Interviewer: The target is a CheC domain protein from Sulfobacillus: MEAQQILAVWERASVPALAKAGLALKQFSGLDFAVTETDVTVFTWKTMSDRLKNKITNPIYAIHLGAQGLFQAHILLLFSDVNSQRLVSALMGEPVHLPLDDMGISALAEVGNVVGTAFLNVFSDLFRTVWEPTTPRVLLSSAEAITEEISPGTTVLLTEALFQVTGESVSGEIVVIPSLEQAPA

The starting minibinder is: MVREIIRAAEEALGRPFTREERRAARRAVRELLRRIEAGEFPGLPLEYKEFLLLYVALREVHRVENR

The predicted pose of the binder on its target:
Amino acid sequence: MEAQQILAVWERASVPALAKAGLALKQFSGLDFAVTETDVTVFTWKTMSDRLKNKITNPIYAIHLGAQGLFQAHILLLFSDVNSQRLVSALMGEPVHLPLDDMGISALAEVGNVVGTAFLNVFSDLFRTVWEPTTPRVLLSSAEAITEEISPGTTVLLTEALFQVTGESVSGEIVVIPSLEQAPA
Amino acid sequence: MVREIIRAAEEALGRPFTREERRAARRAVRELLRRIEAGEFPGLPLEYKEFLLLYVALREVHRVENR
Repeated sequence: MEAQQILAVWERASVPALAKAGLALKQFSGLDFAVTETDVTVFTWKTMSDRLKNKITNPIYAIHLGAQGLFQAHILLLFSDVNSQRLVSALMGEPVHLPLDDMGISALAEVGNVVGTAFLNVFSDLFRTVWEPTTPRVLLSSAEAITEEISPGTTVLLTEALFQVTGESVSGEIVVIPSLEQAPA
Repeated sequence: MVREIIRAAEEALGRPFTREERRAARRAVRELLRRIEAGEFPGLPLEYKEFLLLYVALREVHRVENR
């Protein structure tokens, strides 16, 4: 079987996982998020950081969590400062100011946990093996700092999706980056 | 099946494996295959099985390369 055919399995698995993640975001936030775009790119781990740097040109709130299992992955939820403000306001039921305070950061971290768990539960079911999420962290940073934080040199595949609120200009992005690194037991 | 997975991993990587890389990748693929055959992944469809085998091959090549 050709490498591209085998790697296309990742894309097919990502579709239902992204749908579940989007539903979890919608249910948790009360905002009518839907998945609007999905892209799976196969590239060497050497070029992943350049892709993210080209894609993320302004400082953003990035919610980072890991996936631990047969292999490891990084999951990033990316929201502009304005979109983060809107999302956190919905979660807390009141307006919030930028930059987000500790409560706002905690609300974003919980978004990461809810969305990441929904994604990984679908993957775990499809691959018949458990991936467990790590504790989310929230970064207000540039693409360069984000890629250095997540050790981008180990990635083979990149899954990306755009979440948009129906009828509003509020959006976010999920990026899933499988990792080839594994910590010694 | 192991040879086919190794060939696909070389194709995905864009170069042939070195002797050390090939040995490490084959060992990892055989180990995961034994775990699948032992029932650790109940009802795993063939295409998902092939993906996991491909991924562990690439992971082992990465480990050898970064040593």

Everything said here about structures and binding comes from computational prediction, not measurement.

What happens with the binder mutations E47D, Y48F and H62Y, all in helix 3?

Designer: They are predicted to weaken binding greatly. Asp47 gains a salt bridge to the target's Arg12, Phe48 keeps the tyrosine's partners, and Tyr62 hydrogen-bonds to the backbone of target Pro152. However, the binder's loop at Phe41 and Pro42 loses hold of target Arg128 and Thr129, which may outweigh those gains.

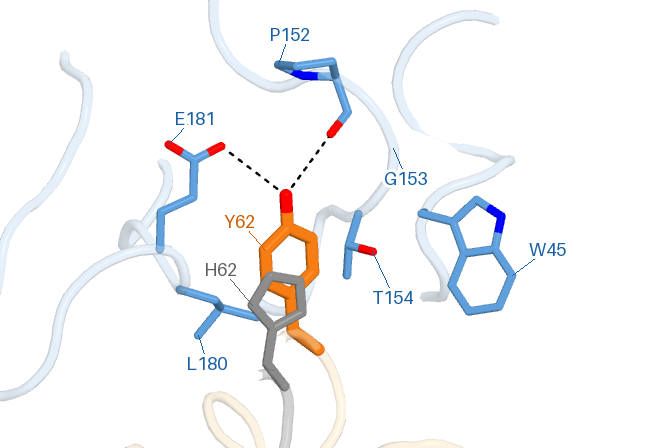
H62Y near target Pro152, Thr154, Leu180 and Glu181, with the old side chain gray, the new one orange and target residues blue. Each close-up shows one of several predicted models, with close polar atoms joined by dashes; the description keeps to bonds found in a majority of the models.

Interviewer: What about F41I, E47K and E65D?

Designer: This mutant ranks far lower, with no reliable placement on the target. Binder Phe41 had rested against target Leu70, Arg128 and Thr129. Isoleucine may fit there less well, and Lys47 could repel the target's Arg12.

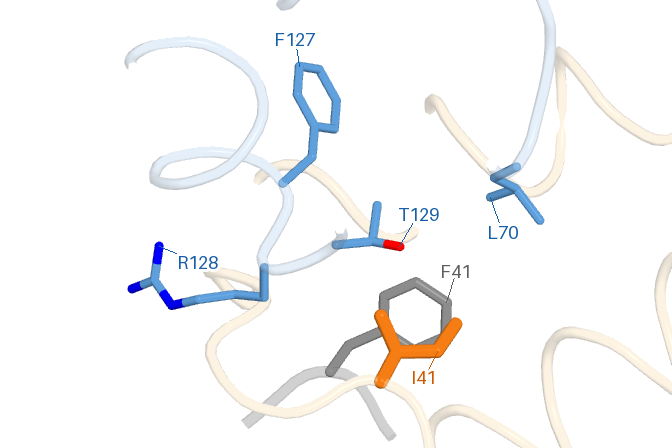
F41I, overlaid on the earlier design's pose, near target Leu70, Arg128 and Thr129.

Interviewer: And A12F, E47D and E65K?

Designer: Together they are predicted to strengthen binding, giving a new running best. In helix 1, Ala12 only grazed the target, whereas Phe12 reaches target Leu7, Val42 and Thr155, plausibly burying more nonpolar surface. Asp47 again pairs with the target's Arg12, while Lys65 makes little contact.

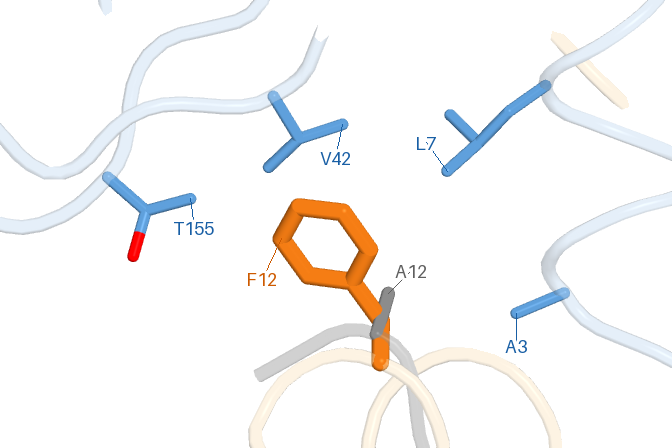
A12F beside target Leu7, Val42 and Thr155.

Interviewer: On that background, how do P42E, L44A and Y55M fare?

Designer: They are predicted to be advantageous and join the running best. In the loop, Glu42 keeps the backbone hydrogen bond to target Arg128, and Ala44 still touches target Phe127. Met55 retains target Phe71 and Pro178 but gives up the tyrosine's contacts with Ser179 and Leu180. Binder Leu52 and Val56 now reach target Trp131 and Leu70 respectively, so the smaller side chains may let helix 3 settle better.

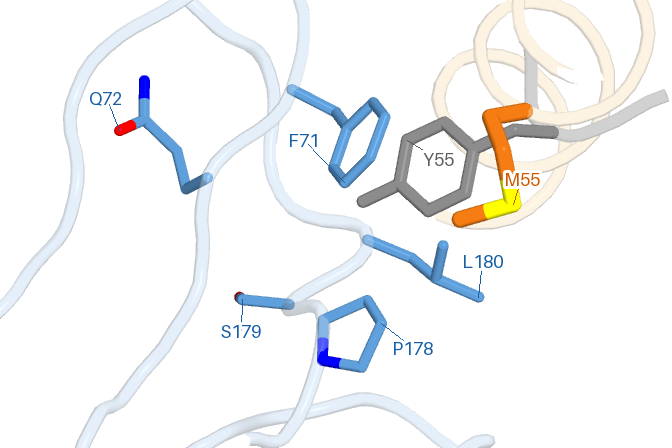
Y55M beside target Phe71, Pro178, Ser179 and Leu180.

Interviewer: Suppose E42P restores the proline, along with E50L and L52M.

Designer: That ranks lower. Pro42 keeps the backbone bond, and Leu50 meets target Met1 as the glutamate did. But Met52 lacks leucine's contact with target Trp131, and binder Ala44 leaves target Phe127, suggesting looser packing around these aromatics.

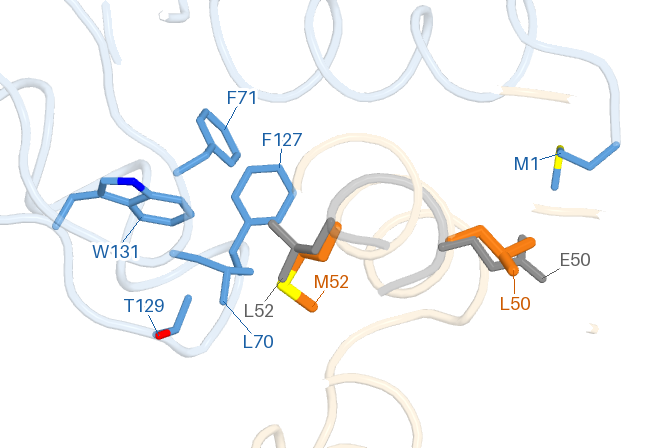
L52M and E50L with target Met1, Leu70, Phe127 and Trp131.

Interviewer: What do F12L, F41M and Y48N do?

Designer: They are predicted to be very damaging, and the complex has no dependable arrangement. Each removes an aromatic ring from the interface. Binder Tyr48 had covered target Val9, Arg12, Leu126 and Phe127, a largely nonpolar patch that small, polar asparagine probably suits poorly.

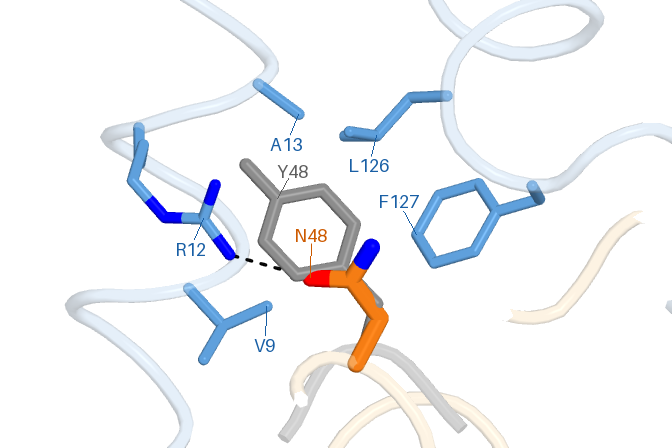
Y48N near target Val9, Arg12, Leu126 and Phe127.

Interviewer: How about E42Y, M55Q and R63H?

Designer: Predicted binding weakens. Tyr42 only brushes target Arg128, without the backbone bond, and Gln55 keeps target Phe71 but loses Pro178, perhaps because an amide suits that greasy site less than methionine. His63 adds a hydrogen bond to target Gln182, apparently too little to compensate.

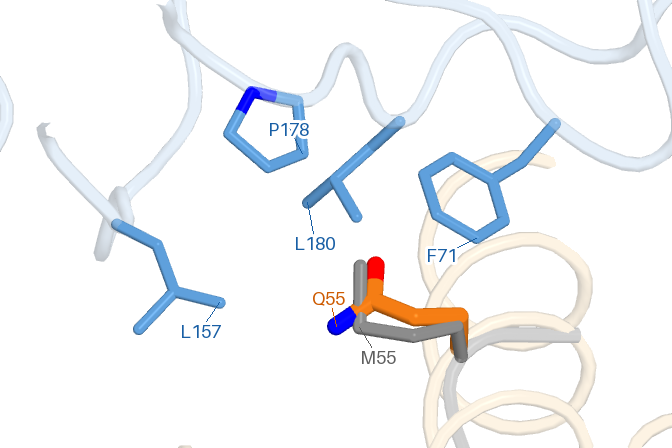
M55Q beside target Phe71 and Pro178.

Interviewer: And D47E with Y48F and H62Y?

Designer: The mutant ranks below the running best. Glu47 preserves the salt bridge, Phe48 keeps the same partners, and Tyr62 adds target Gly153 to Leu180 and Glu181. These contacts don't explain the drop.

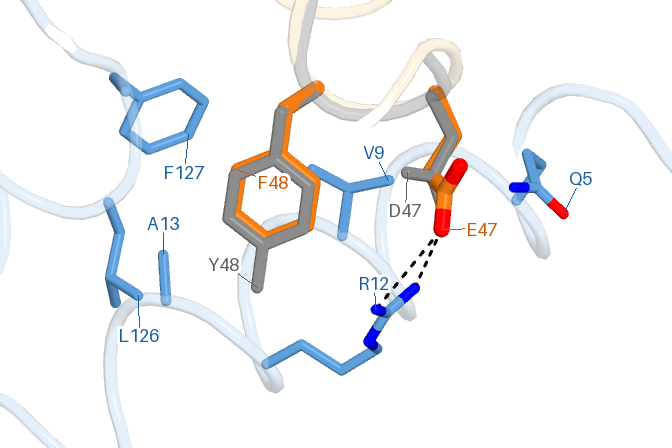
Y48F and D47E near target Val9, Arg12, Leu126 and Phe127.

Interviewer: What comes of Y48R and R59I?

Designer: A large predicted weakening of binding. Arg48 loses target Val9 and Arg12, possibly through charge repulsion. Ile59 touches target Phe71, but its side chain cannot replace arginine's hydrogen bond to the backbone of target Leu70. Binder residues 44, 52 and 55 also shed contacts.

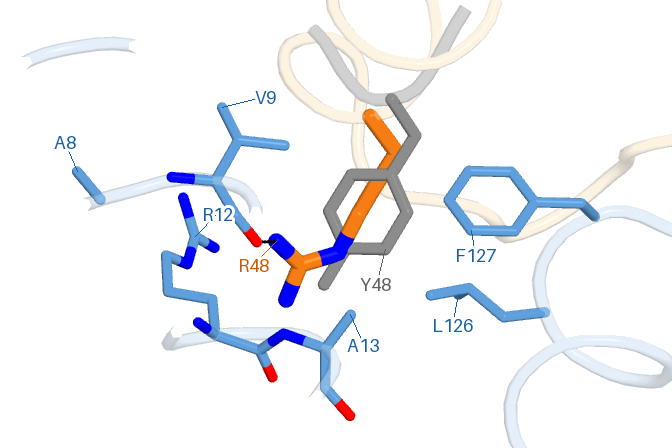
Y48R near target Val9, Arg12, Leu126 and Phe127.

Interviewer: Take F41W, F51L and V56F.

Designer: This combination ranks much lower, and its position on the target is uncertain. Binder Phe51 had filled a hydrophobic site formed by target Ile6, Val9, Trp10, Phe71, Phe127 and Leu157. Leucine may underfill it, while the larger rings at 41 and 56 may crowd their neighbours.

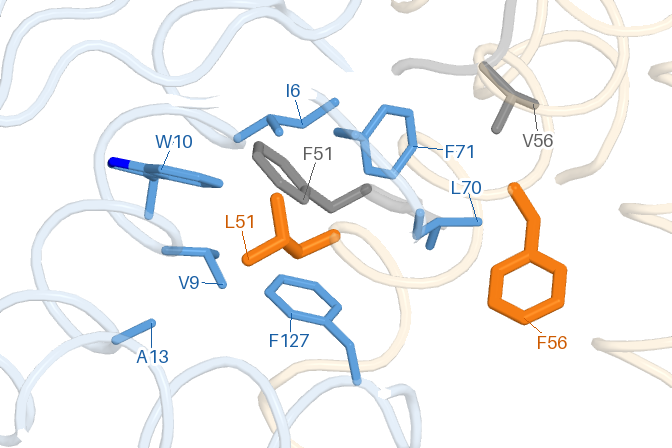
F51L and V56F with target Ile6, Trp10, Leu70, Phe71 and Phe127.

Interviewer: What about F41M paired with E50I?

Designer: The pair is predicted to be damaging. Met41 still meets target Arg128 and Thr129, and Ile50 still meets target Met1. The changes appear elsewhere: binder Phe12 loses target Val42, and binder Leu52 trades target Leu70 for Phe71, hinting at a less favorable fit.

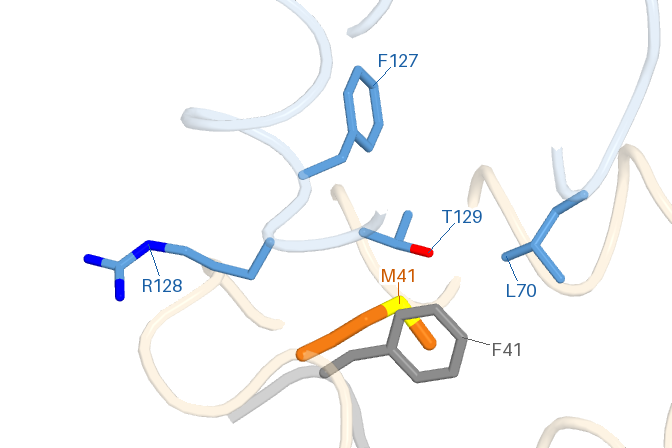
F41M beside target Arg128 and Thr129.

Interviewer: How do E50R, L54N and H62R compare?

Designer: They rank far lower, with no trustworthy binding mode. Asn54 puts a polar group where leucine met target Ile6. Arginines replace the residues touching target Met1, Leu180 and Glu181, adding considerable positive charge. Any of these could be responsible.

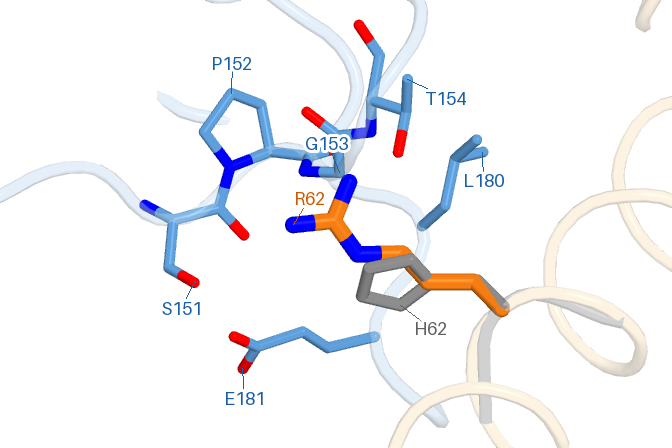
H62R, overlaid on the earlier design's pose, near target Leu180 and Glu181.

Interviewer: And A44L, Y48F and L52A?

Designer: Binding is predicted to weaken sharply. Binder Leu52 had nestled among target Leu70, Phe127 and Trp131, whereas alanine scarcely reaches Leu70, probably leaving a gap. Leu44 also loses target Arg128, and Phe48 loses target Leu126.

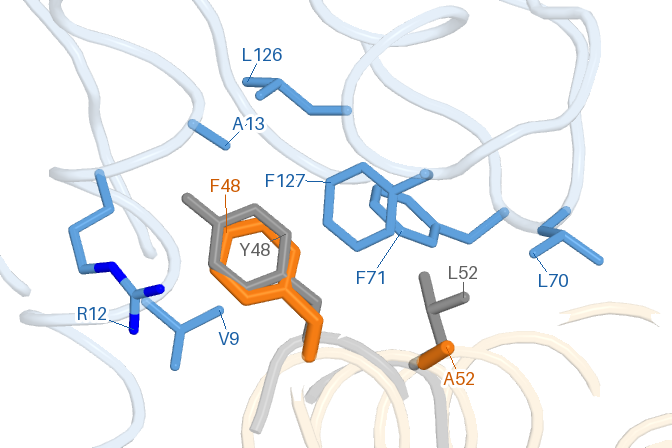
Y48F and L52A with target Val9, Leu70, Leu126 and Phe127.

Interviewer: What happens when Y48F comes with L54V?

Designer: This mutant ranks higher and becomes the running best. Phe48 keeps the tyrosine's partners and adds target Ala13, while Val54 still touches target Ile6. Dropping the hydroxyl may let the ring sit more snugly. The earlier setbacks with Y48F may therefore reflect its companions, though neither mutation here appears alone.

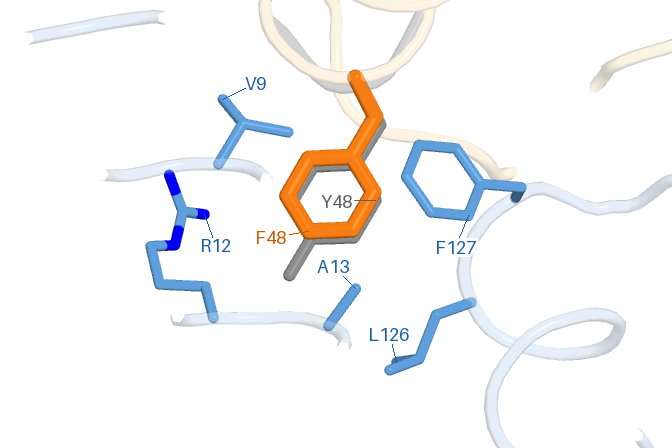
Y48F among target Val9, Arg12, Ala13, Leu126 and Phe127.

Interviewer: And F12M with G43D?

Designer: They are predicted to weaken binding. Asp43 forms a salt bridge to target Arg128, which glycine hardly touched. Yet Met12 lacks the ring's contact with target Val42, and binder Ala44 loses target Phe127. The lost packing, or the loop's lost glycine flexibility, may cost more than the charge pair supplies.

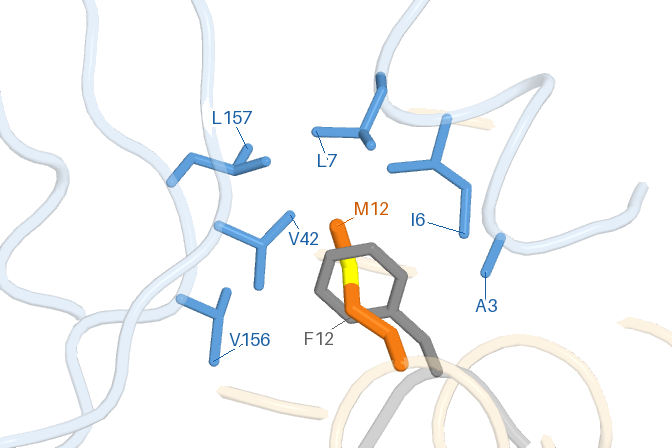
F12M near target Ala3, Ile6, Val42 and Leu157.

Interviewer: Which design is best overall?

Designer: The one carrying A12F, P42E, L44A, E47D, Y48F, L54V, Y55M and E65K. It ranks far above the start, with a confidently predicted interface.

Its sequence is: MVREIIRAAEEFLGRPFTREERRAARRAVRELLRRIEAGEFEGAPLDFKEFLLVMVALREVHRVKNR

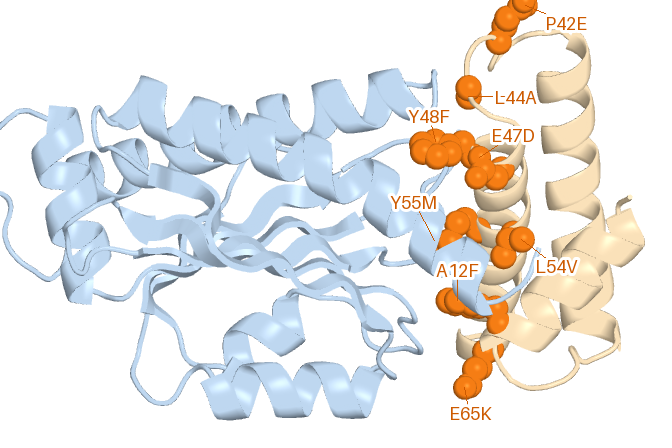
The final complex, with the target pale blue, the binder pale orange and side chains that differ from the start as orange spheres.

Interviewer: What does this target want from a binder?

Designer: The predictions favor a hydrophobic face on helix 3: Phe48 over target Val9 and Leu126, Phe51 against Trp10 and Phe127, Leu52 reaching Trp131, and Met55 on Phe71 and Pro178. Valine suffices at binder positions 54 and 56, and Phe12 extends the packing to target Val42.

Around that core, they favor Asp47 pairing with the target's Arg12, Arg59 bonding to the backbone of target Leu70, and a loop with Phe41 and a small Ala44 that holds target Arg128 through its backbone.

They disfavor polar side chains at binder positions 48, 54 and 55, shrinking 51 or 52, and replacing Phe12, Phe41 or His62. An added salt bridge or hydrogen bond does not guarantee a higher ranking. Since every mutant combines mutations, these preferences for single positions remain inferences.